# Mutating a minibinder against Cmr5

The target is Cmr5, a type III-B CRISPR module-associated protein from Streptosporangiaceae, possibly represented here by one domain. The binding site is mostly helical, with a nonpolar patch bordered by charged side chains. All structures and outcomes below are computed predictions, not experimental measurements.

Target sequence: MLRRADHDLAAEAMRALDRIREVFPTGVVPPEVLTRVMGLPPMLRVSGVLPVLAFYAAKGKGNRKVDQAYGIVGSQLRAQIIGVLGWAEQGTPSLDLDFLKRLTEHLRRDPATTARITVRLEQFSAWLRRLAEALEKEQDLAKAARKADAGGEYDGNADV

The starting 63-residue binder, our first lead: SKREKLVRLFEKKFPRLAERLSDDEFDEVMKYVNKEYDFSDDDDDEDLEDAIDILEFFLDSKR

Backbone model:
């Protein structure tokens, strides 16, 4: 049975996934992006928030599909941190070195907030991964259905 | 197999990989990396480079 706190984080993860889908005109999220979502929980488990944020920020600087995927997911991590801190921020700006400098300086002055951010990102990432896995399966099924329609002999012709 | 091919490529970059990463840790990394890799003759260097960066992250995160 889900608790109220779990419903709030699931809703945050759904909104984040919707924002990710909005980056793409078709609403189809590429595998590169889904994989970077699914990698968050194991990375957070073996290290901590700051190493994961640094990795996504560094990888997100390029123009390759994989780089853009890190950037897209990194922006959602930034948005969650902004929410914990209560900072005012417009849109979904990039997770970048300037943000990390601001964050690191803040945590140095208020180290108790590190625990709050860690819990938020671990829980958010677990929900986002569950939703990304569901979306991946849905998109795979839709792709298979389009291939079957493109091969359409059974839908429009007598069977042999 | 895709796994065996990837392990050989990683061990070329990371000598003594088995000493640096447990089998369980490697399997966890490979769970997410394998979604990215098609080890056909036209391997995507971008995907391999990313897999190497991910593996390096896990190796660097160990104690």
């Amino acid at each position: 049975m889900l608790r109220r706190a779990d419903h709030d984080l699931a809703a945050e993860a759904m909104r984040a996934l919707d924002r990710i889908r909005e980056v793409f005109p078709t609403g189809v999220v590429p595998p590169e992006v889904l994989t970077r979502v699914m990698g968050l929980p194991p990375m957070l488990r073996v290290s901590g928030v700051l190493p994961v944020l640094a990795f996504y920020a560094a990888k997100g600087k390029g123009n390759r599909k994989v780089d853009q995927a890190y950037g897209i997911v990194g922006s959602q991590l930034r948005a969650q941190i902004i929410g914990v801190l209560g900072w005012a921020e417009q849109g979904t700006p990039s997770l970048d070195l300037d943000f990390l400098k601001r964050l690191t300086e803040h945590l140095r002055r208020d180290p108790a907030t590190t625990a709050r951010i860690t819990v938020r990102l671990e829980q958010f990432s677990a929900w986002l991964r569950r939703l990304a896995e569901a979306l991946e399966k849905e998109q795979d099924l839709a792709k298979a259905a389009r291939k079957a329609d493109a091969g359409g002999e059974y839908d429009g012709n007598a069977d042999v | 197999s895709k796994r065996e091919k990837l392990v050989r490529l990683f061990e070329k970059k990371f000598p003594r990989l088995a000493e640096r990463l447990s089998d369980d840790e490697f399997d966890e990394v490979m769970k997410y990396v394998n979604k990215e890799y098609d080890f056909s003759d036209d391997d995507d260097d971008e995907d391999l480079e990313d897999a190497i960066d991910i593996l390096e992250f896990f190796l660097d995160s160990k104690r």

The binder's helix 3 sets Ile54, Phe57 and Phe58 on the patch around target Met43, and its acidic residues face target Arg36, Lys59 and Arg64. Helix 2 contributes Tyr32 and Lys35. Each candidate is made from the current lead and compared with it.

## E49F

We are deciding which designs to keep, so should E49F bind worse than the current lead? Yes, it is predicted to be worse. Binder Glu49, in helix 3, forms a salt bridge with target Arg64. Phenylalanine cannot supply that charge, which may explain why the candidate finds no reliable pose.

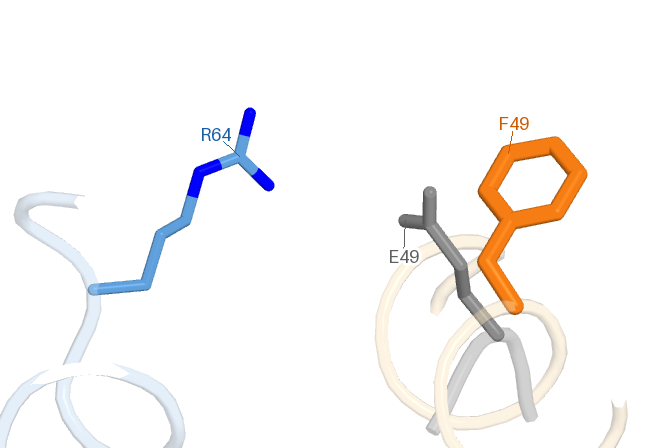
E49F beside target Arg64, with the old side chain gray, the new one orange and the target's residues blue. These views use one predicted model apiece and draw its polar contacts as dashes; some don't hold up in repeat predictions, and the text doesn't count them.

## E28L/F58A

Is E28L/F58A a poorer binder than the current lead? Yes, a poorer one is predicted, with uncertain placement. Binder Glu28, in helix 2, has no stable contact, whereas Phe58 rests on target Pro42, Met43 and Val46. Shrinking that ring plausibly costs packing, but the mutations are not tested separately.

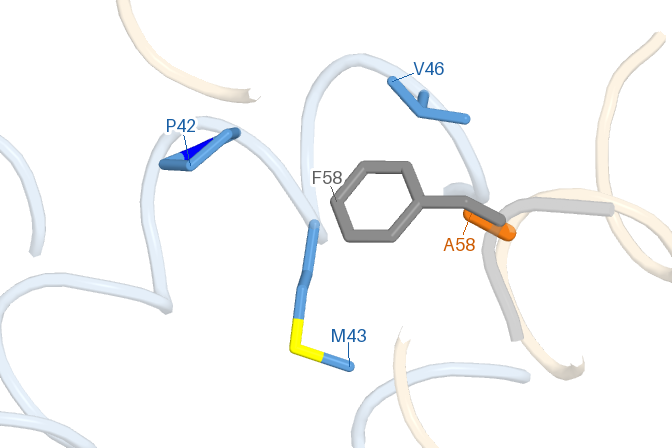
F58A with target Pro42, Met43 and Val46.

## E11D

What does E11D do to affinity? It lowers the predicted affinity and leaves the pose in doubt. Binder Glu11, in helix 1, has no lasting hold on the target, so contacts do not explain this. Aspartate's weaker preference for helices may matter.

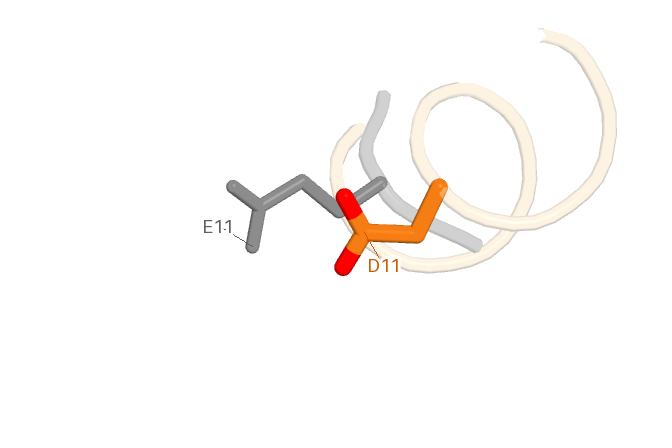
E11D, with no target residue near enough to draw.

## E46K

Should E46K bind worse than the current lead? Yes, it is expected to. Binder Glu46, in helix 3, lies against target Arg64 and Val66 and hydrogen-bonds to the latter's backbone. Lysine brings positive charge to an already basic edge, a possible reason no convincing pose emerges.

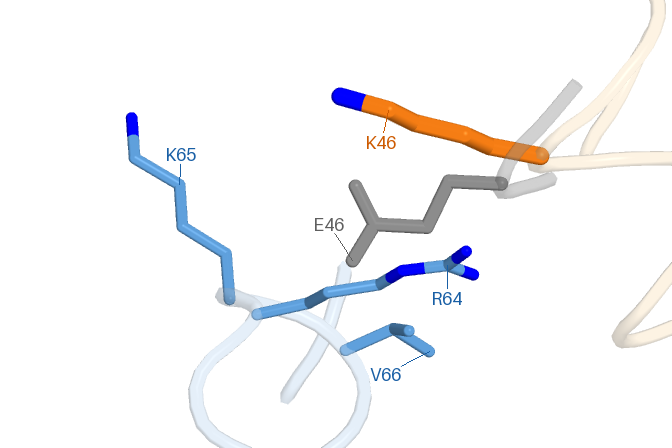
E46K with target Arg64, Lys65 and Val66.

## K35Y

Is K35Y a poorer binder? No, it is predicted to be equivalent, and the lead stays. Binder Lys35, in helix 2, loses its salt bridge to target Glu136, and tyrosine makes no persistent contact. Binder Tyr32 gains packing on target Gly39, so the bridge seems dispensable or compensated.

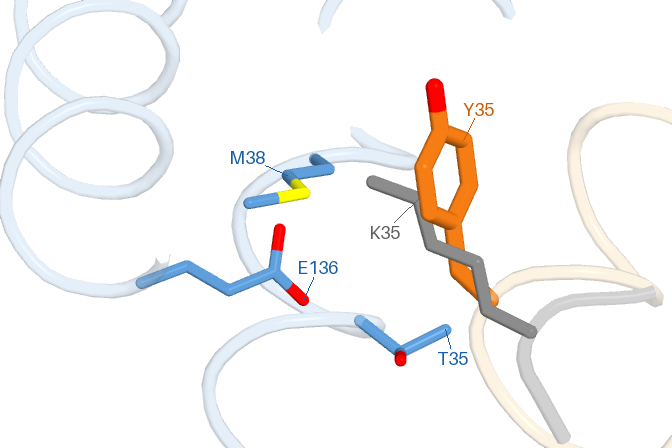
K35Y with target Thr35, Met38 and Glu136.

## E36M/I54N

What does E36M/I54N do to affinity? It lowers it in the model, with no dependable pose. Binder Glu36 only grazes target Pro31, Glu32 and Thr35, while Ile54 packs against target Met43. Polar asparagine probably suits that nonpolar neighbor badly, though either mutation could be responsible.

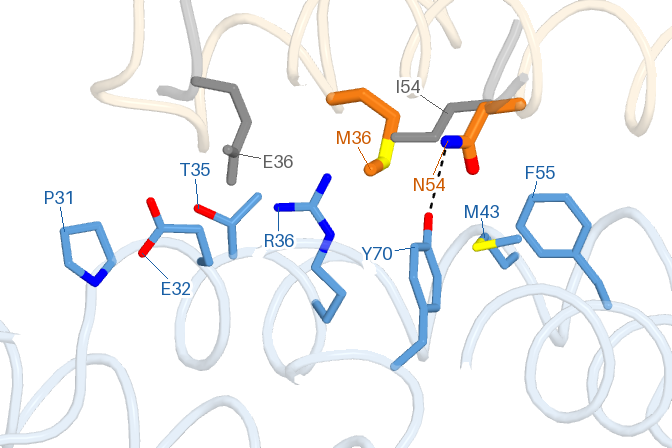
E36M/I54N with target residues including Glu32, Thr35 and Met43.

## D50R

Should D50R bind worse than the current lead? Yes, the prediction is worse. Binder Asp50, in helix 3, forms salt bridges with target Arg36 and Lys59, packs against Val66 and Tyr70, and hydrogen-bonds to Tyr70. Arginine likely repels those basic partners, and the candidate cannot be placed confidently.

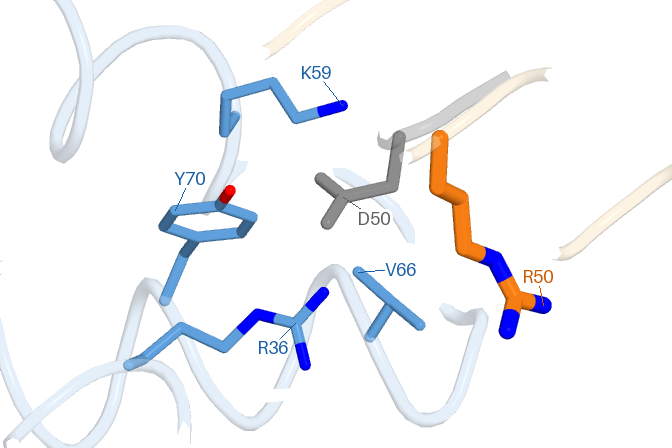
D50R laid onto the earlier pose, with target Arg36, Lys59, Val66 and Tyr70.

## D50N

Is D50N a poorer binder? Yes, it is modelled as poorer, with an unsettled pose. Asparagine keeps aspartate's size and can hydrogen-bond, but cannot form salt bridges with target Arg36 and Lys59. This suggests that the charge itself matters.

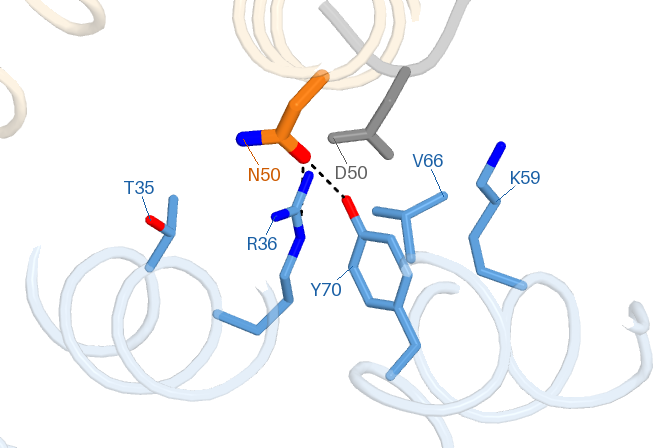
D50N with target residues including Arg36, Lys59 and Tyr70.

## F14V

What does F14V do to affinity? It raises predicted affinity greatly, and this candidate becomes the current lead. Neither side chain at this helix 1 position steadily touches the target, yet the pose shifts. Binder Glu25 gains packing on target Val46, and Tyr32 on target Thr35 and Gly39, while binder Ser61 leaves Val46. The smaller side chain may let the binder's helices settle differently, an indirect effect.

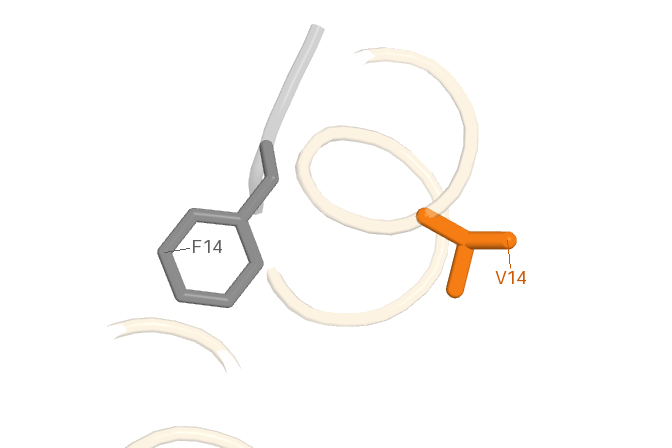
F14V with the old binder laid onto the new pose and no target residue near enough to draw.

## D50I

Should D50I bind worse than the current lead, which now carries F14V? Yes, far worse by prediction. The binder adopts a different pose, with Ile50 against target Met38. The salt bridges to target Arg36 and Lys59 and the hydrogen bond to Tyr70 disappear, and nonpolar packing apparently cannot replace them.

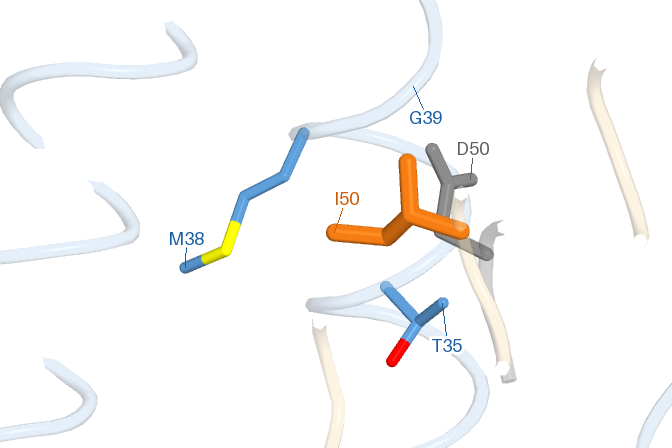
D50I with the old binder laid onto the new pose, beside target Thr35, Met38 and Gly39.

## F57V

Is F57V a poorer binder? Yes, a far poorer one is predicted, lacking any trustworthy pose. Binder Phe57 nestles among target Met43, Ser47, Pro51, Val52 and Phe55. Valine is also nonpolar, but probably too short to fill this space.

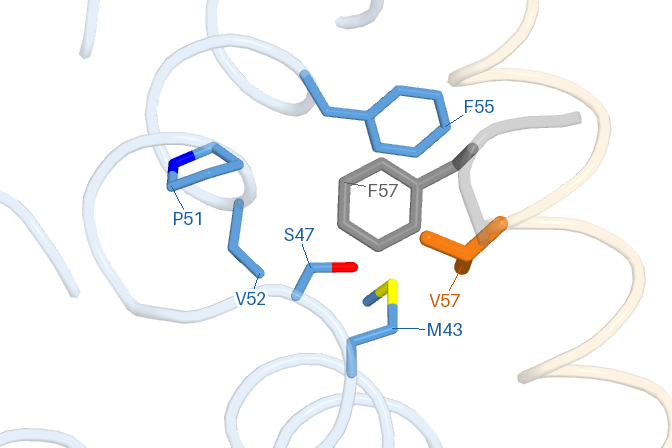
F57V with target Met43, Ser47, Pro51, Val52 and Phe55.

## E28I

What does E28I do to affinity? It lowers computed affinity sharply. In the current lead, binder Glu28 touches target Pro42 and forms a salt bridge with Arg45. Isoleucine keeps Pro42 and adds Val46, but loses the bridge. As the pose shifts, binder Tyr32 and Lys35 leave target Met38, and Glu25 leaves Val46. New packing, including binder Tyr32 on target Met43, seems insufficient compensation.

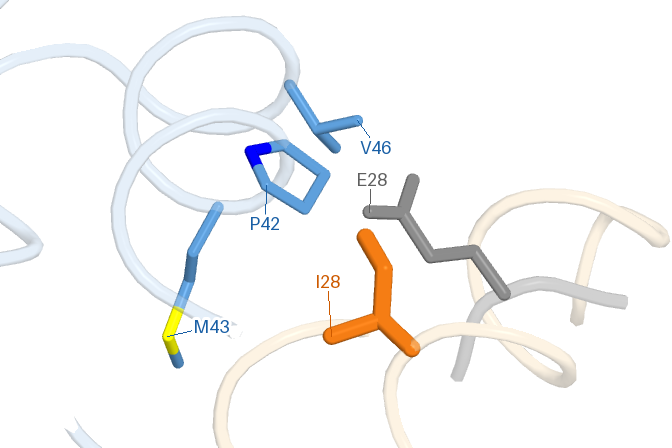
E28I with the old binder laid onto the new pose, beside target Pro42, Met43 and Val46.

## D50W

Should D50W bind worse than the current lead? Yes, it is expected to be far worse, and no clear pose forms. Tryptophan removes the charge that pairs with target Arg36 and Lys59, and its bulk may also crowd Val66 and Tyr70.

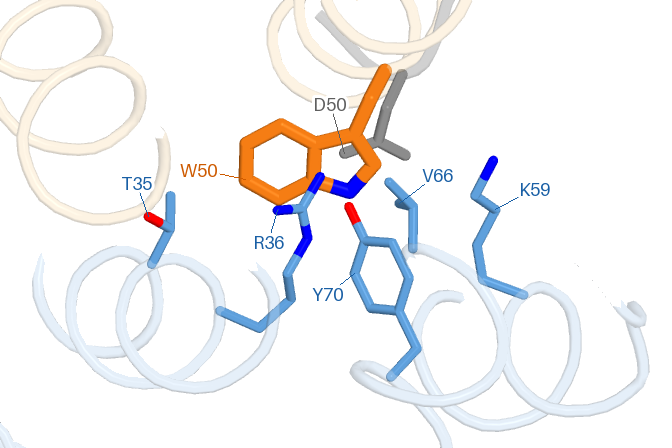
D50W laid onto the earlier pose, with target residues including Arg36, Lys59 and Tyr70.

## R63I

Is R63I a poorer binder? Yes, poorer in the model. Arg63, on the binder's terminal loop, rests against target Ser47, whereas isoleucine merely brushes Val46. The shorter, branched side chain may lack the necessary reach.

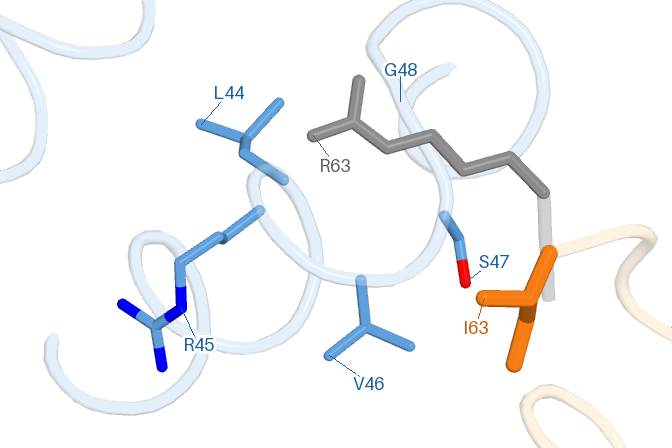
R63I beside the target stretch from Leu44 to Gly48.

## D50E

What does D50E do to affinity? It raises predicted affinity, and the current lead now carries F14V/D50E. Glutamate keeps the contacts with target Lys59, Val66 and Tyr70 but trades the Arg36 salt bridge for one with Arg64, which binder Glu49 gives up. In helix 2, binder Tyr32 moves from target Met38 to Met43, and Lys35 gains target Thr35. Retaining the charge on a longer side chain appears to help, despite the like charge of nearby target Asp67.

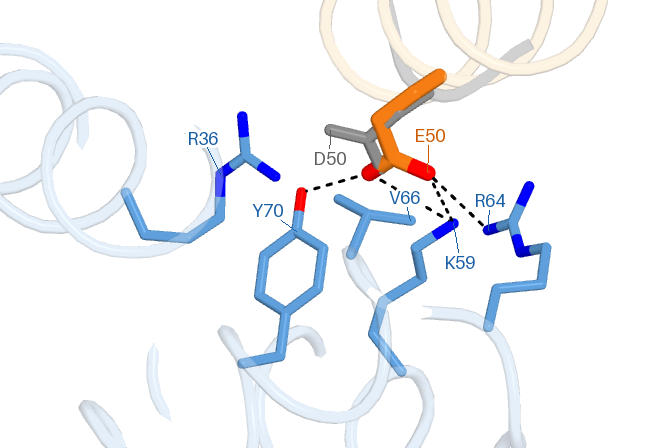
D50E with target Arg36, Lys59, Arg64, Val66 and Tyr70.

## E46Y/F58I

Should E46Y/F58I bind worse than the current lead? Yes, far worse is the prediction. Binder Glu46 now only skims target Arg64, and tyrosine finds no regular partner. Replacing Phe58 reduces packing on target Pro42, Met43 and Val46 to glancing contact with Val46 and Ser47. Binder Glu50 gains a bridge to target Arg36, but the lost ring plausibly matters more, though its effect is not isolated.

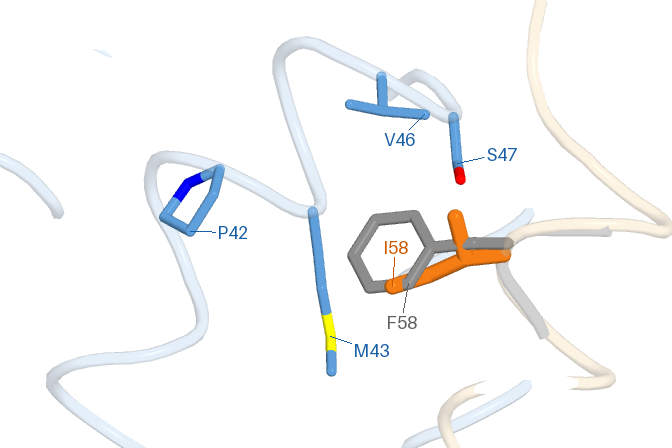
F58I with target Pro42, Met43, Val46 and Ser47.

## K35R

Is K35R a poorer binder? No, it is predicted to be equivalent, so the lead keeps lysine. Arginine preserves the salt bridge to target Glu136 and packing on Met38, losing only Thr35. Together with K35Y, this suggests a tolerant position.

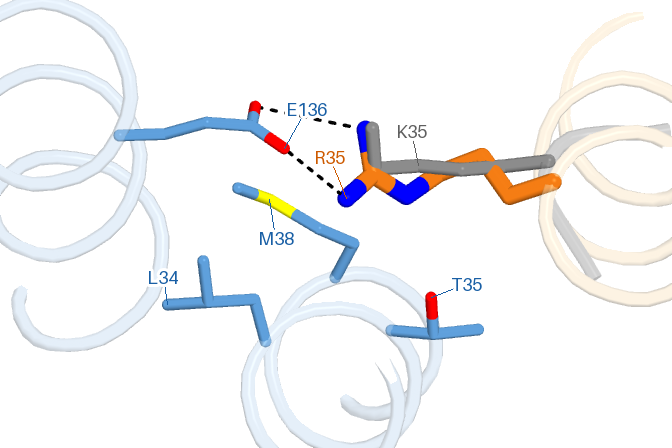
K35R with target Leu34, Thr35, Met38 and Glu136.

## D38A/F39L

What does D38A/F39L do to affinity? It raises it in the model, and both helix 2 mutations are kept. Binder position 38 has no consistent contact before or after, but Leu39 packs against target Pro31 and Glu32, which Phe39 does not steadily reach. Binder Glu36 gains target Thr35, although Ser61 loses target Pro51 and binder Asp47 approaches the like-charged target Glu32. Leucine's fit may help, but the credit cannot be divided.

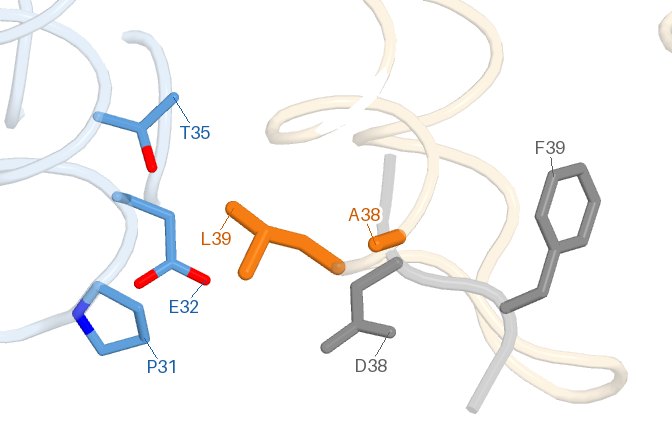
D38A/F39L with the old binder laid onto the new pose, beside target Pro31, Glu32 and Thr35.

## What the target wants

The best design carries F14V/D38A/F39L/D50E. It is predicted to bind far better than the start, with a confidently modelled interface.

Final sequence: SKREKLVRLFEKKVPRLAERLSDDEFDEVMKYVNKEYALSDDDDDEDLEEAIDILEFFLDSKR

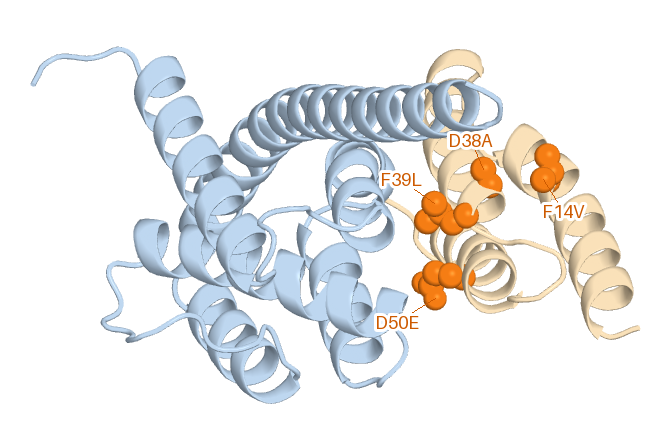
The final complex, with the target pale blue, the binder pale orange and side chains that differ from the start as orange spheres.

The predictions favor large nonpolar side chains on the patch around target Met43: binder Phe57 and, on less direct evidence, Phe58. They favor an acid at binder position 50, preferably glutamate, facing target Lys59, Arg64 and Tyr70. Binder Glu28 near target Arg45 and Arg129, and Glu46 and Glu49 near target Arg64, also look worth keeping.

Around this core, the favored binder has Tyr32 against target Gly39 and Met43, the Ala38/Leu39 pair with leucine against target Pro31, and the long Arg63 reaching target Ser47. Position 35 is forgiving. Away from the interface, Val14 is strongly preferred to phenylalanine, and Glu11 to aspartate by a smaller margin. The predictions argue against shrinking the aromatic anchors, and against neutralizing or reversing the acids that face the target's basic rim.